Student: A leucine stands out amid the glutamates at this site on a putative bacterial transcriptional regulator.

The target reads: MNIEKIRKRYIPMSETMFYILFSLQEERHGYAIMQYVRKLTKERIILGAGTIYQSLGKLESDGLIIHVKEIDRKKIYAITDTGEQILLEEAQRIKEIYHIVEGLL

The starting antibody Fv reads: VH: EVQLVESGGGLVQPGGSLRLSCATSGYLPSNRYIHWVRQAPGKGLEWVASIYPYNSGTNYNQRFKGRFTISLDKSKRTAYLQMNSLRAEDTAVYYCASTGFSIFGYWGQGTLVTVSS VL: DIQMTQSPSSLSASVGDRVTITCRASQSVLYGRVNWLHWYQQKPGKAPKVLISYASNLQSGVPSRFSGSGSGTDFTLTISSLQPEDFATYYCQHSIGYPWTFGQGTKVEIK

Predicted structure:
Amino acid sequence: MNIEKIRKRYIPMSETMFYILFSLQEERHGYAIMQYVRKLTKERIILGAGTIYQSLGKLESDGLIIHVKEIDRKKIYAITDTGEQILLEEAQRIKEIYHIVEGLL
Amino acid sequence: EVQLVESGGGLVQPGGSLRLSCATSGYLPSNRYIHWVRQAPGKGLEWVASIYPYNSGTNYNQRFKGRFTISLDKSKRTAYLQMNSLRAEDTAVYYCASTGFSIFGYWGQGTLVTVSS
Amino acid sequence: DIQMTQSPSSLSASVGDRVTITCRASQSVLYGRVNWLHWYQQKPGKAPKVLISYASNLQSGVPSRFSGSGSGTDFTLTISSLQPEDFATYYCQHSIGYPWTFGQGTKVEIK
Repeated sequence: MNIEKIRKRYIPMSETMFYILFSLQEERHGYAIMQYVRKLTKERIILGAGTIYQSLGKLESDGLIIHVKEIDRKKIYAITDTGEQILLEEAQRIKEIYHIVEGLL
Repeated sequence: EVQLVESGGGLVQPGGSLRLSCATSGYLPSNRYIHWVRQAPGKGLEWVASIYPYNSGTNYNQRFKGRFTISLDKSKRTAYLQMNSLRAEDTAVYYCASTGFSIFGYWGQGTLVTVSS
Repeated sequence: DIQMTQSPSSLSASVGDRVTITCRASQSVLYGRVNWLHWYQQKPGKAPKVLISYASNLQSGVPSRFSGSGSGTDFTLTISSLQPEDFATYYCQHSIGYPWTFGQGTKVEIK
């Protein structure tokens, strides 16, 4: 897929999609993603199985993640080059926003 | 947690061939590139090639096109650099390195290749 | 191909000195709001070690006296107070697209 199409589709990224993609910088299956995001966000984001499978399907279809292997019938996913690029670009956008609003806090 | 160990360096005559090995220990994720980077004595770093374990996709520095081939044996967790038609200018320490797409975060100790008569 | 030119090629400095090293790319390495530029330290007989990623992000375990700045084509690595363990060769490297290239290196020596 064209990188410009991917940028348009994913930037700005929903917070849910951001944390799913962020968690896949390491290999994880769907339940492990849920647990990791829950811990990382201190319970603010608790993902349901349906949301995770829908998000994984979209990310895989658009080439941001890959199915790297299957262990005990659990699909293991990891971020791709394209996924990491989009994640970093979104992170930079968030960093710019943070610096703009820093004085309000 | 990923450790990289190069081997197979040594003295070789011009026109000769040599195969370098990069053994990985620990877990080797399919989404982490393996690269070869070389450094001639007293000189800077030069990227040579990469391989993507997921699909065995390769990238080459055009300076080495046709002479060097990167490959991967997944069962042995070992990447290789096959070097053919070697020249004196290929004398260098050859490092293998692993990236999460952009940053050379893990490096081996390097293996010396000397090409001379 | 993108050429990376470092300046100076070498320098001598005393412990405690502020040291700056510049890196200039022949084409911009800014893409998608990200500077695809990294800094490495290499000590004699050792493999390089990443110090700074994406122009300004200090890597874990790297002392805070190291910092990176710049955008587009012009980048700077700064050591605010040089220590004996900092004498080494420093490289910039871009990863915006293949082939990835390194600067020629900057050797930092103790006076």

Tutor: That is L88, which meets VL V34, VL W36 and VL Y54. Numbering is sequential along each chain, and residues without VH or VL belong to the target. All structures and outcomes here come from computation rather than experiment.

Student: Would the VH G100R candidate bind better or worse than the start?

Tutor: Far better, by prediction. Glycine only grazes E84, whereas arginine forms a salt bridge with E26 and hydrogen-bonds to the Q25 backbone. Its reach and charge probably suit this acidic patch. VH F101 also gains packing against L87 and L88. This becomes the template, the best design so far.

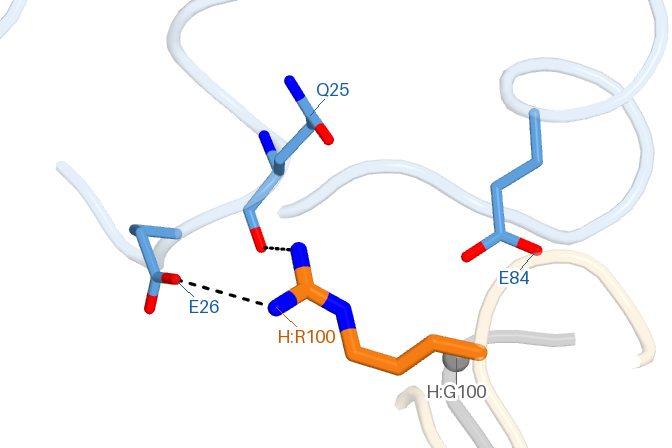
VH G100R near Q25, E26 and E84, with the old side chain gray, the new orange and target residues blue. Each close-up shows one of several predicted models, with close polar atoms joined by dashes; the discussion ignores those that don't recur across predictions.

Student: What's the verdict on VH Y52R, VH F101I and VL R33A?

Tutor: Unfavourable, with weaker predicted binding. VH R52 adds salt bridges to D81 and E84, but isoleucine loses the phenylalanine's contacts with Q25, L87 and L88, and alanine gives up a salt bridge to E96. The losses seem to outweigh the gain.

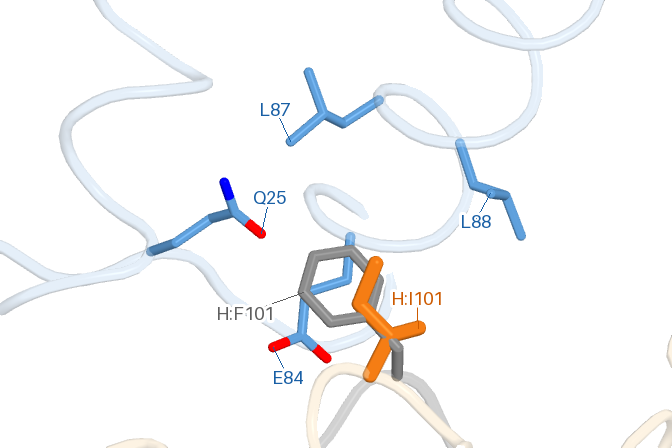
VH F101I with Q25, E84, L87 and L88.

Student: Is binding preserved with VH N31I, VH Y33K and VH F101K?

Tutor: No, it's predicted to fall sharply. Isoleucine packs but loses a hydrogen bond to the I79 backbone. VH K33 trades tyrosine's packing and hydrogen bond with D81 for a salt bridge, and VH K101 loses both leucines. Positive charge alone appears insufficient.

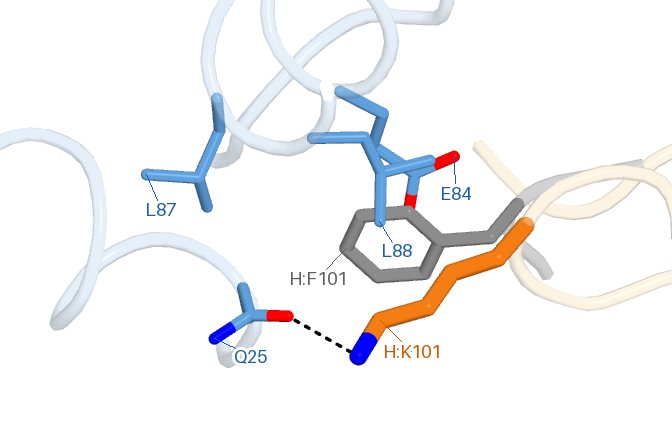
VH F101K with Q25, E84, L87 and L88.

Student: Does VL Y31N improve affinity?

Tutor: Yes, predicted affinity improves. Tyrosine only skims R7 and its surroundings, while the shorter asparagine hydrogen-bonds to it, suggesting a better polar fit. VL R33 also gains packing with Q92 and R93. The replacement joins the template.

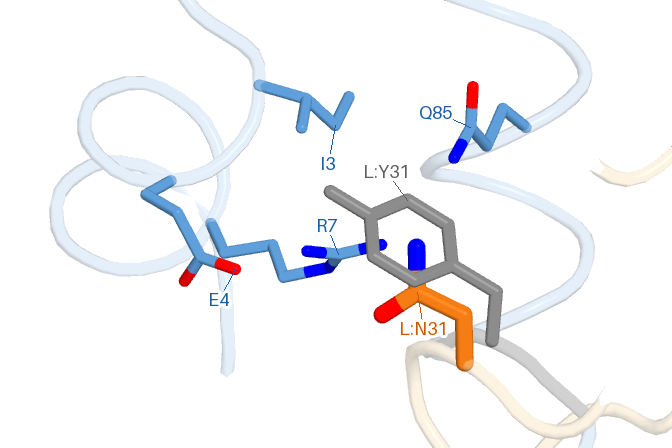
VL Y31N with I3, E4, R7 and Q85.

Student: Would VH P53L, VH G57A and VL W36Y together bind better or worse than the template?

Tutor: Better, as modelled, and all three carry forward. Their own contacts don't explain it: neither VH position steadily touches the target, and tyrosine loses tryptophan's packing against Q85 and L88. Elsewhere, VH Y27 shifts from E27 to E26, while VH P29 and VH S30 engage E27. No single replacement can take credit.

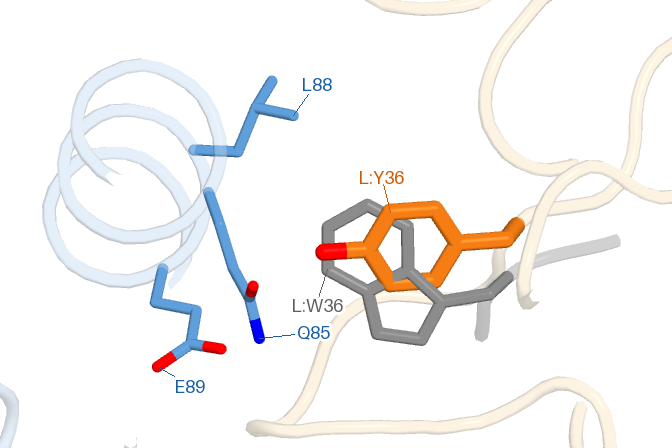
VL W36Y with Q85, L88 and E89.

Student: What's the verdict on VH S30W, VH F101E and VL G32N?

Tutor: Unfavourable, with much weaker computed binding. Tryptophan finds V68 and asparagine hydrogen-bonds to E89, but glutamate forfeits phenylalanine's packing and brings negative charge near E84, probably a poor match. VH Y33 also loses its hydrogen bond to D81.

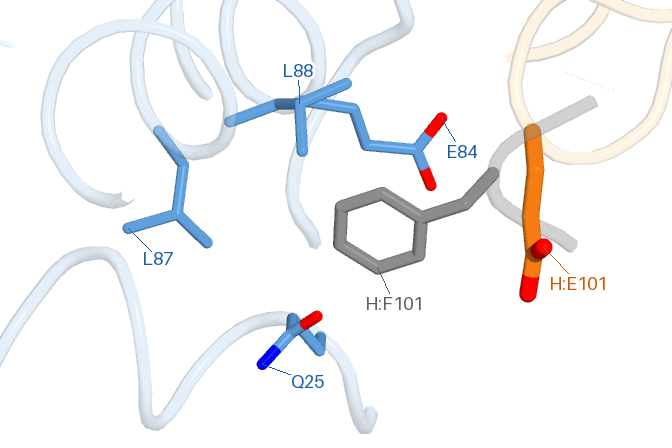
VH F101E with Q25, E84, L87 and L88.

Student: Is binding preserved with VH Y54L?

Tutor: Yes, essentially preserved in the prediction. Leucine keeps the I66 contact and exchanges a hydrogen bond to the H67 backbone for packing against V68, apparently an even trade on this hydrophobic patch. The template keeps tyrosine.

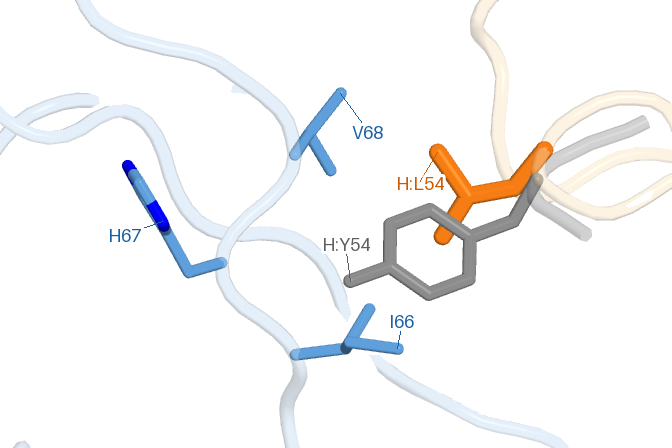
VH Y54L with I66, H67 and V68.

Student: Do VH Y54D, VL V34S and VL Y54G improve affinity?

Tutor: No, expected affinity drops steeply. Aspartate loses the H67 hydrogen bond, serine keeps L88 but loses E89, and glycine removes a ring from L88. The salt bridge from VH R100 to E26 also disappears. Thinner cover around L88 may contribute.

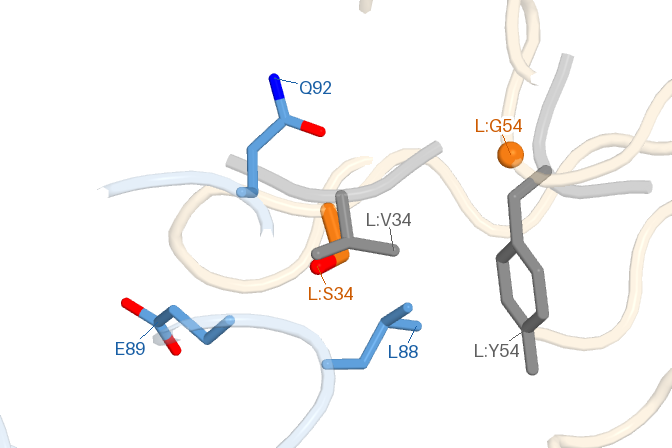
VL V34S and VL Y54G with L88, E89 and Q92.

Student: Would VH N31M bind better or worse than the template?

Tutor: Worse, by prediction. Asparagine rests against A78 and hydrogen-bonds to the I79 backbone, whereas methionine makes no lasting contact. A short amide seems well suited to that exposed backbone.

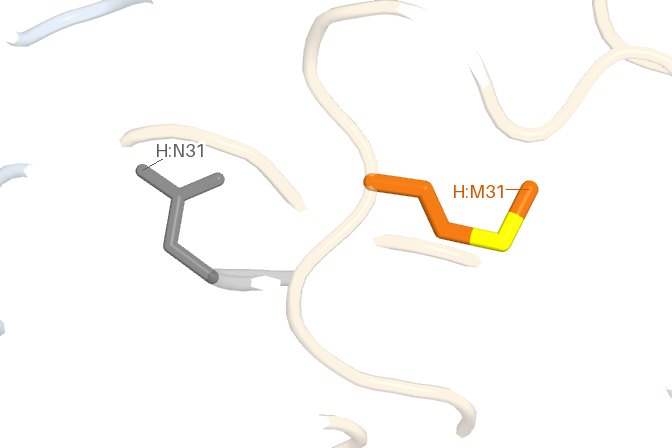
VH N31M, with the old binder laid onto the new pose and no target residue near enough to draw.

Student: What's the verdict on VL R33Y?

Tutor: Unfavourable, with weaker modelled binding. Arginine pairs with E96, while the uncharged tyrosine merely brushes Q92. The missing salt bridge is the likely cost.

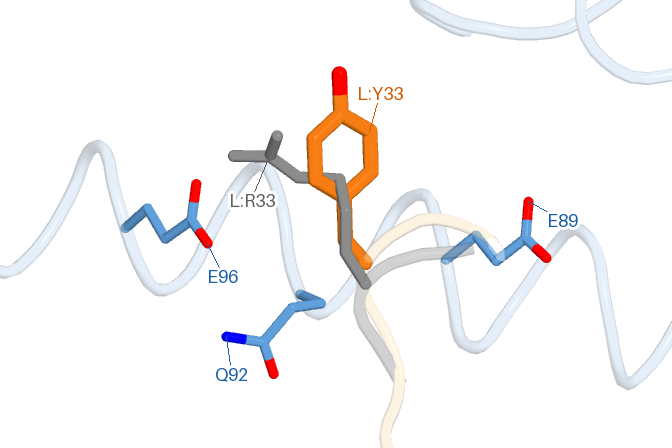
VL R33Y with E89, Q92 and E96.

Student: Is binding preserved with VH S30E, VH R32N and VH F101R?

Tutor: No, predicted binding is greatly reduced. The first replacement loses a backbone hydrogen bond to E27, and the second a salt bridge to E26. VH R101 pairs with E84 but leaves L87 and L88, which probably prefer a nonpolar partner.

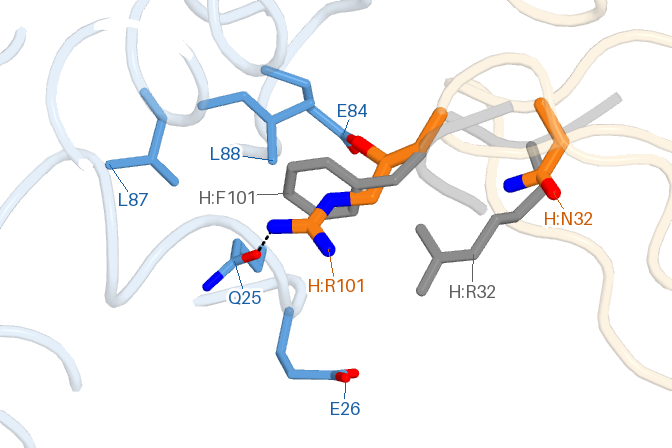
VH F101R and VH R32N with Q25, E26, E84, L87 and L88.

Student: Does VL G32L improve affinity?

Tutor: No, computed affinity drops greatly. Leucine packs against R7 and E89, which glycine scarcely reaches, so local contacts don't explain it. Elsewhere, VH R100 loses its hydrogen bond to Q25, and VH Y27 moves from E26 to E27. Replacing flexible glycine with a bulky residue may strain the loop or shift the binder.

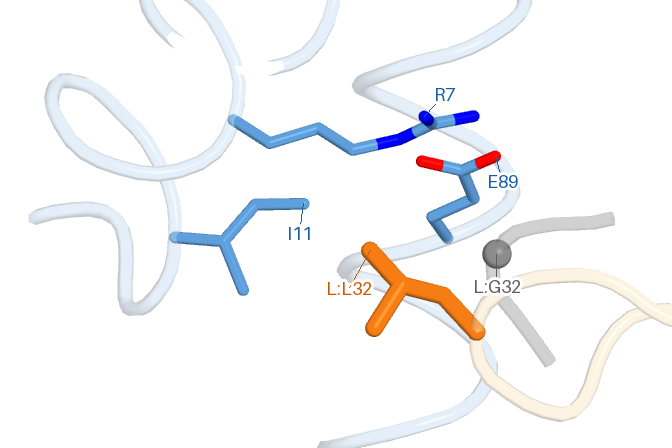
VL G32L with R7, I11 and E89.

Student: Would VH Y33E bind better or worse than the template?

Tutor: Far worse, as modelled. Tyrosine lies against D81 and hydrogen-bonds to it. Glutamate loses both interactions and puts two negative charges together, which probably repel.

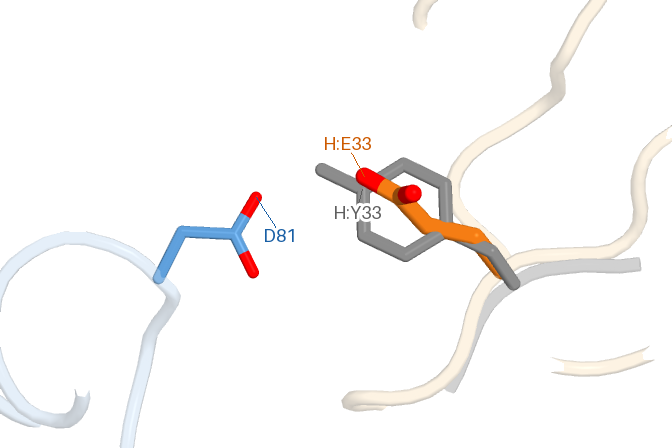
VH Y33E with D81.

Student: What's the verdict on VH Y27D, VH P29L and VH N31R?

Tutor: Unfavourable, with weaker expected binding. Aspartate loses tyrosine's hold on E26, and leucine loosens proline's contact with E27. Arginine hydrogen-bonds to the backbone of Q25 instead of I79, while VH R100 loses its own bond to Q25. The acidic loop seems less well held overall.

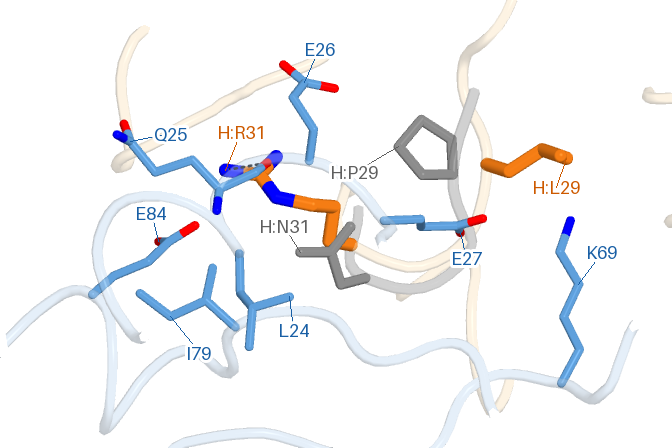
VH N31R and VH P29L with Q25, E26, E27, K69 and I79.

Student: Is binding preserved with VH N31V, VH F101Y and VL V34P?

Tutor: No, it's predicted to be much weaker. Valine loses A78 and I79, while proline retains L88 and E89. Tyrosine hydrogen-bonds to Q25 but loses L87 and L88. Even one added hydroxyl may redirect the ring, though its effect isn't isolated.

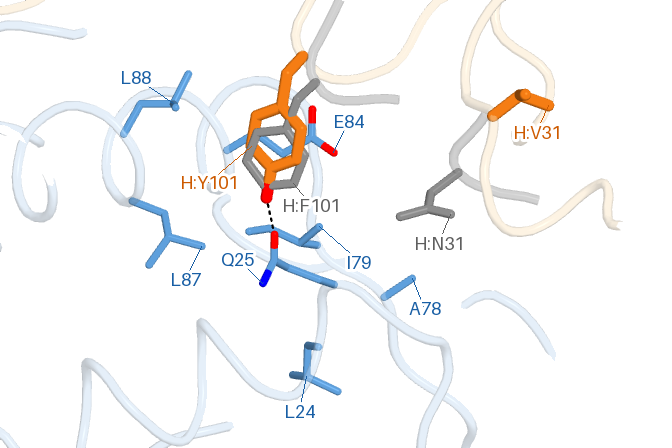
VH F101Y and VH N31V with Q25, A78, I79, E84, L87 and L88.

Student: Which design is best overall?

Tutor: The template carrying VH P53L, VH G57A, VH G100R, VL Y31N and VL W36Y. It is predicted to bind far better than the start, with a confidently modelled interface.

Its sequence is: VH: EVQLVESGGGLVQPGGSLRLSCATSGYLPSNRYIHWVRQAPGKGLEWVASIYLYNSATNYNQRFKGRFTISLDKSKRTAYLQMNSLRAEDTAVYYCASTRFSIFGYWGQGTLVTVSS VL: DIQMTQSPSSLSASVGDRVTITCRASQSVLNGRVNYLHWYQQKPGKAPKVLISYASNLQSGVPSRFSGSGSGTDFTLTISSLQPEDFATYYCQHSIGYPWTFGQGTKVEIK

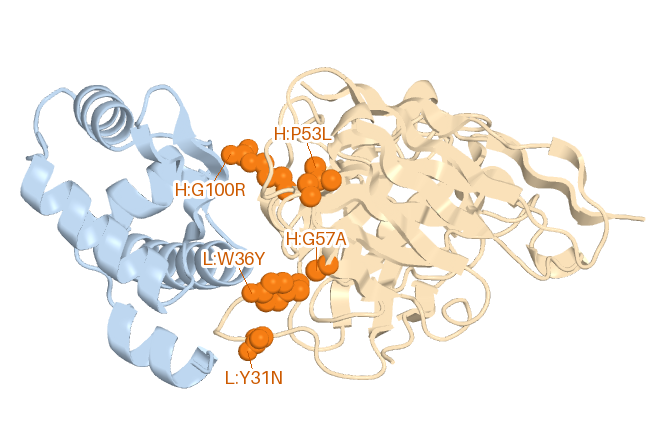
The final complex, with the target pale blue, the binder pale orange and side chains that differ from the start as orange spheres.

Student: What does this target want from a binder?

Tutor: The predictions favour arginines placed against particular acids: VH R100 and VH R32 at E26, and VL R33 at E96. They favour neutral hydrogen-bonding partners elsewhere: VH Y33 at D81, VH N31 at the I79 backbone and VL N31 at R7.

Around L88, they favour nonpolar cover from VH F101, VL V34 and VL Y54. Every replacement of VH F101 loses both leucines and fares worse, though always alongside other changes. VH position 54 accepts tyrosine or leucine.

They disfavour an acid facing D81, a bulky leucine at VL G32 and, less certainly, giving up hydrophobic packing for extra charge.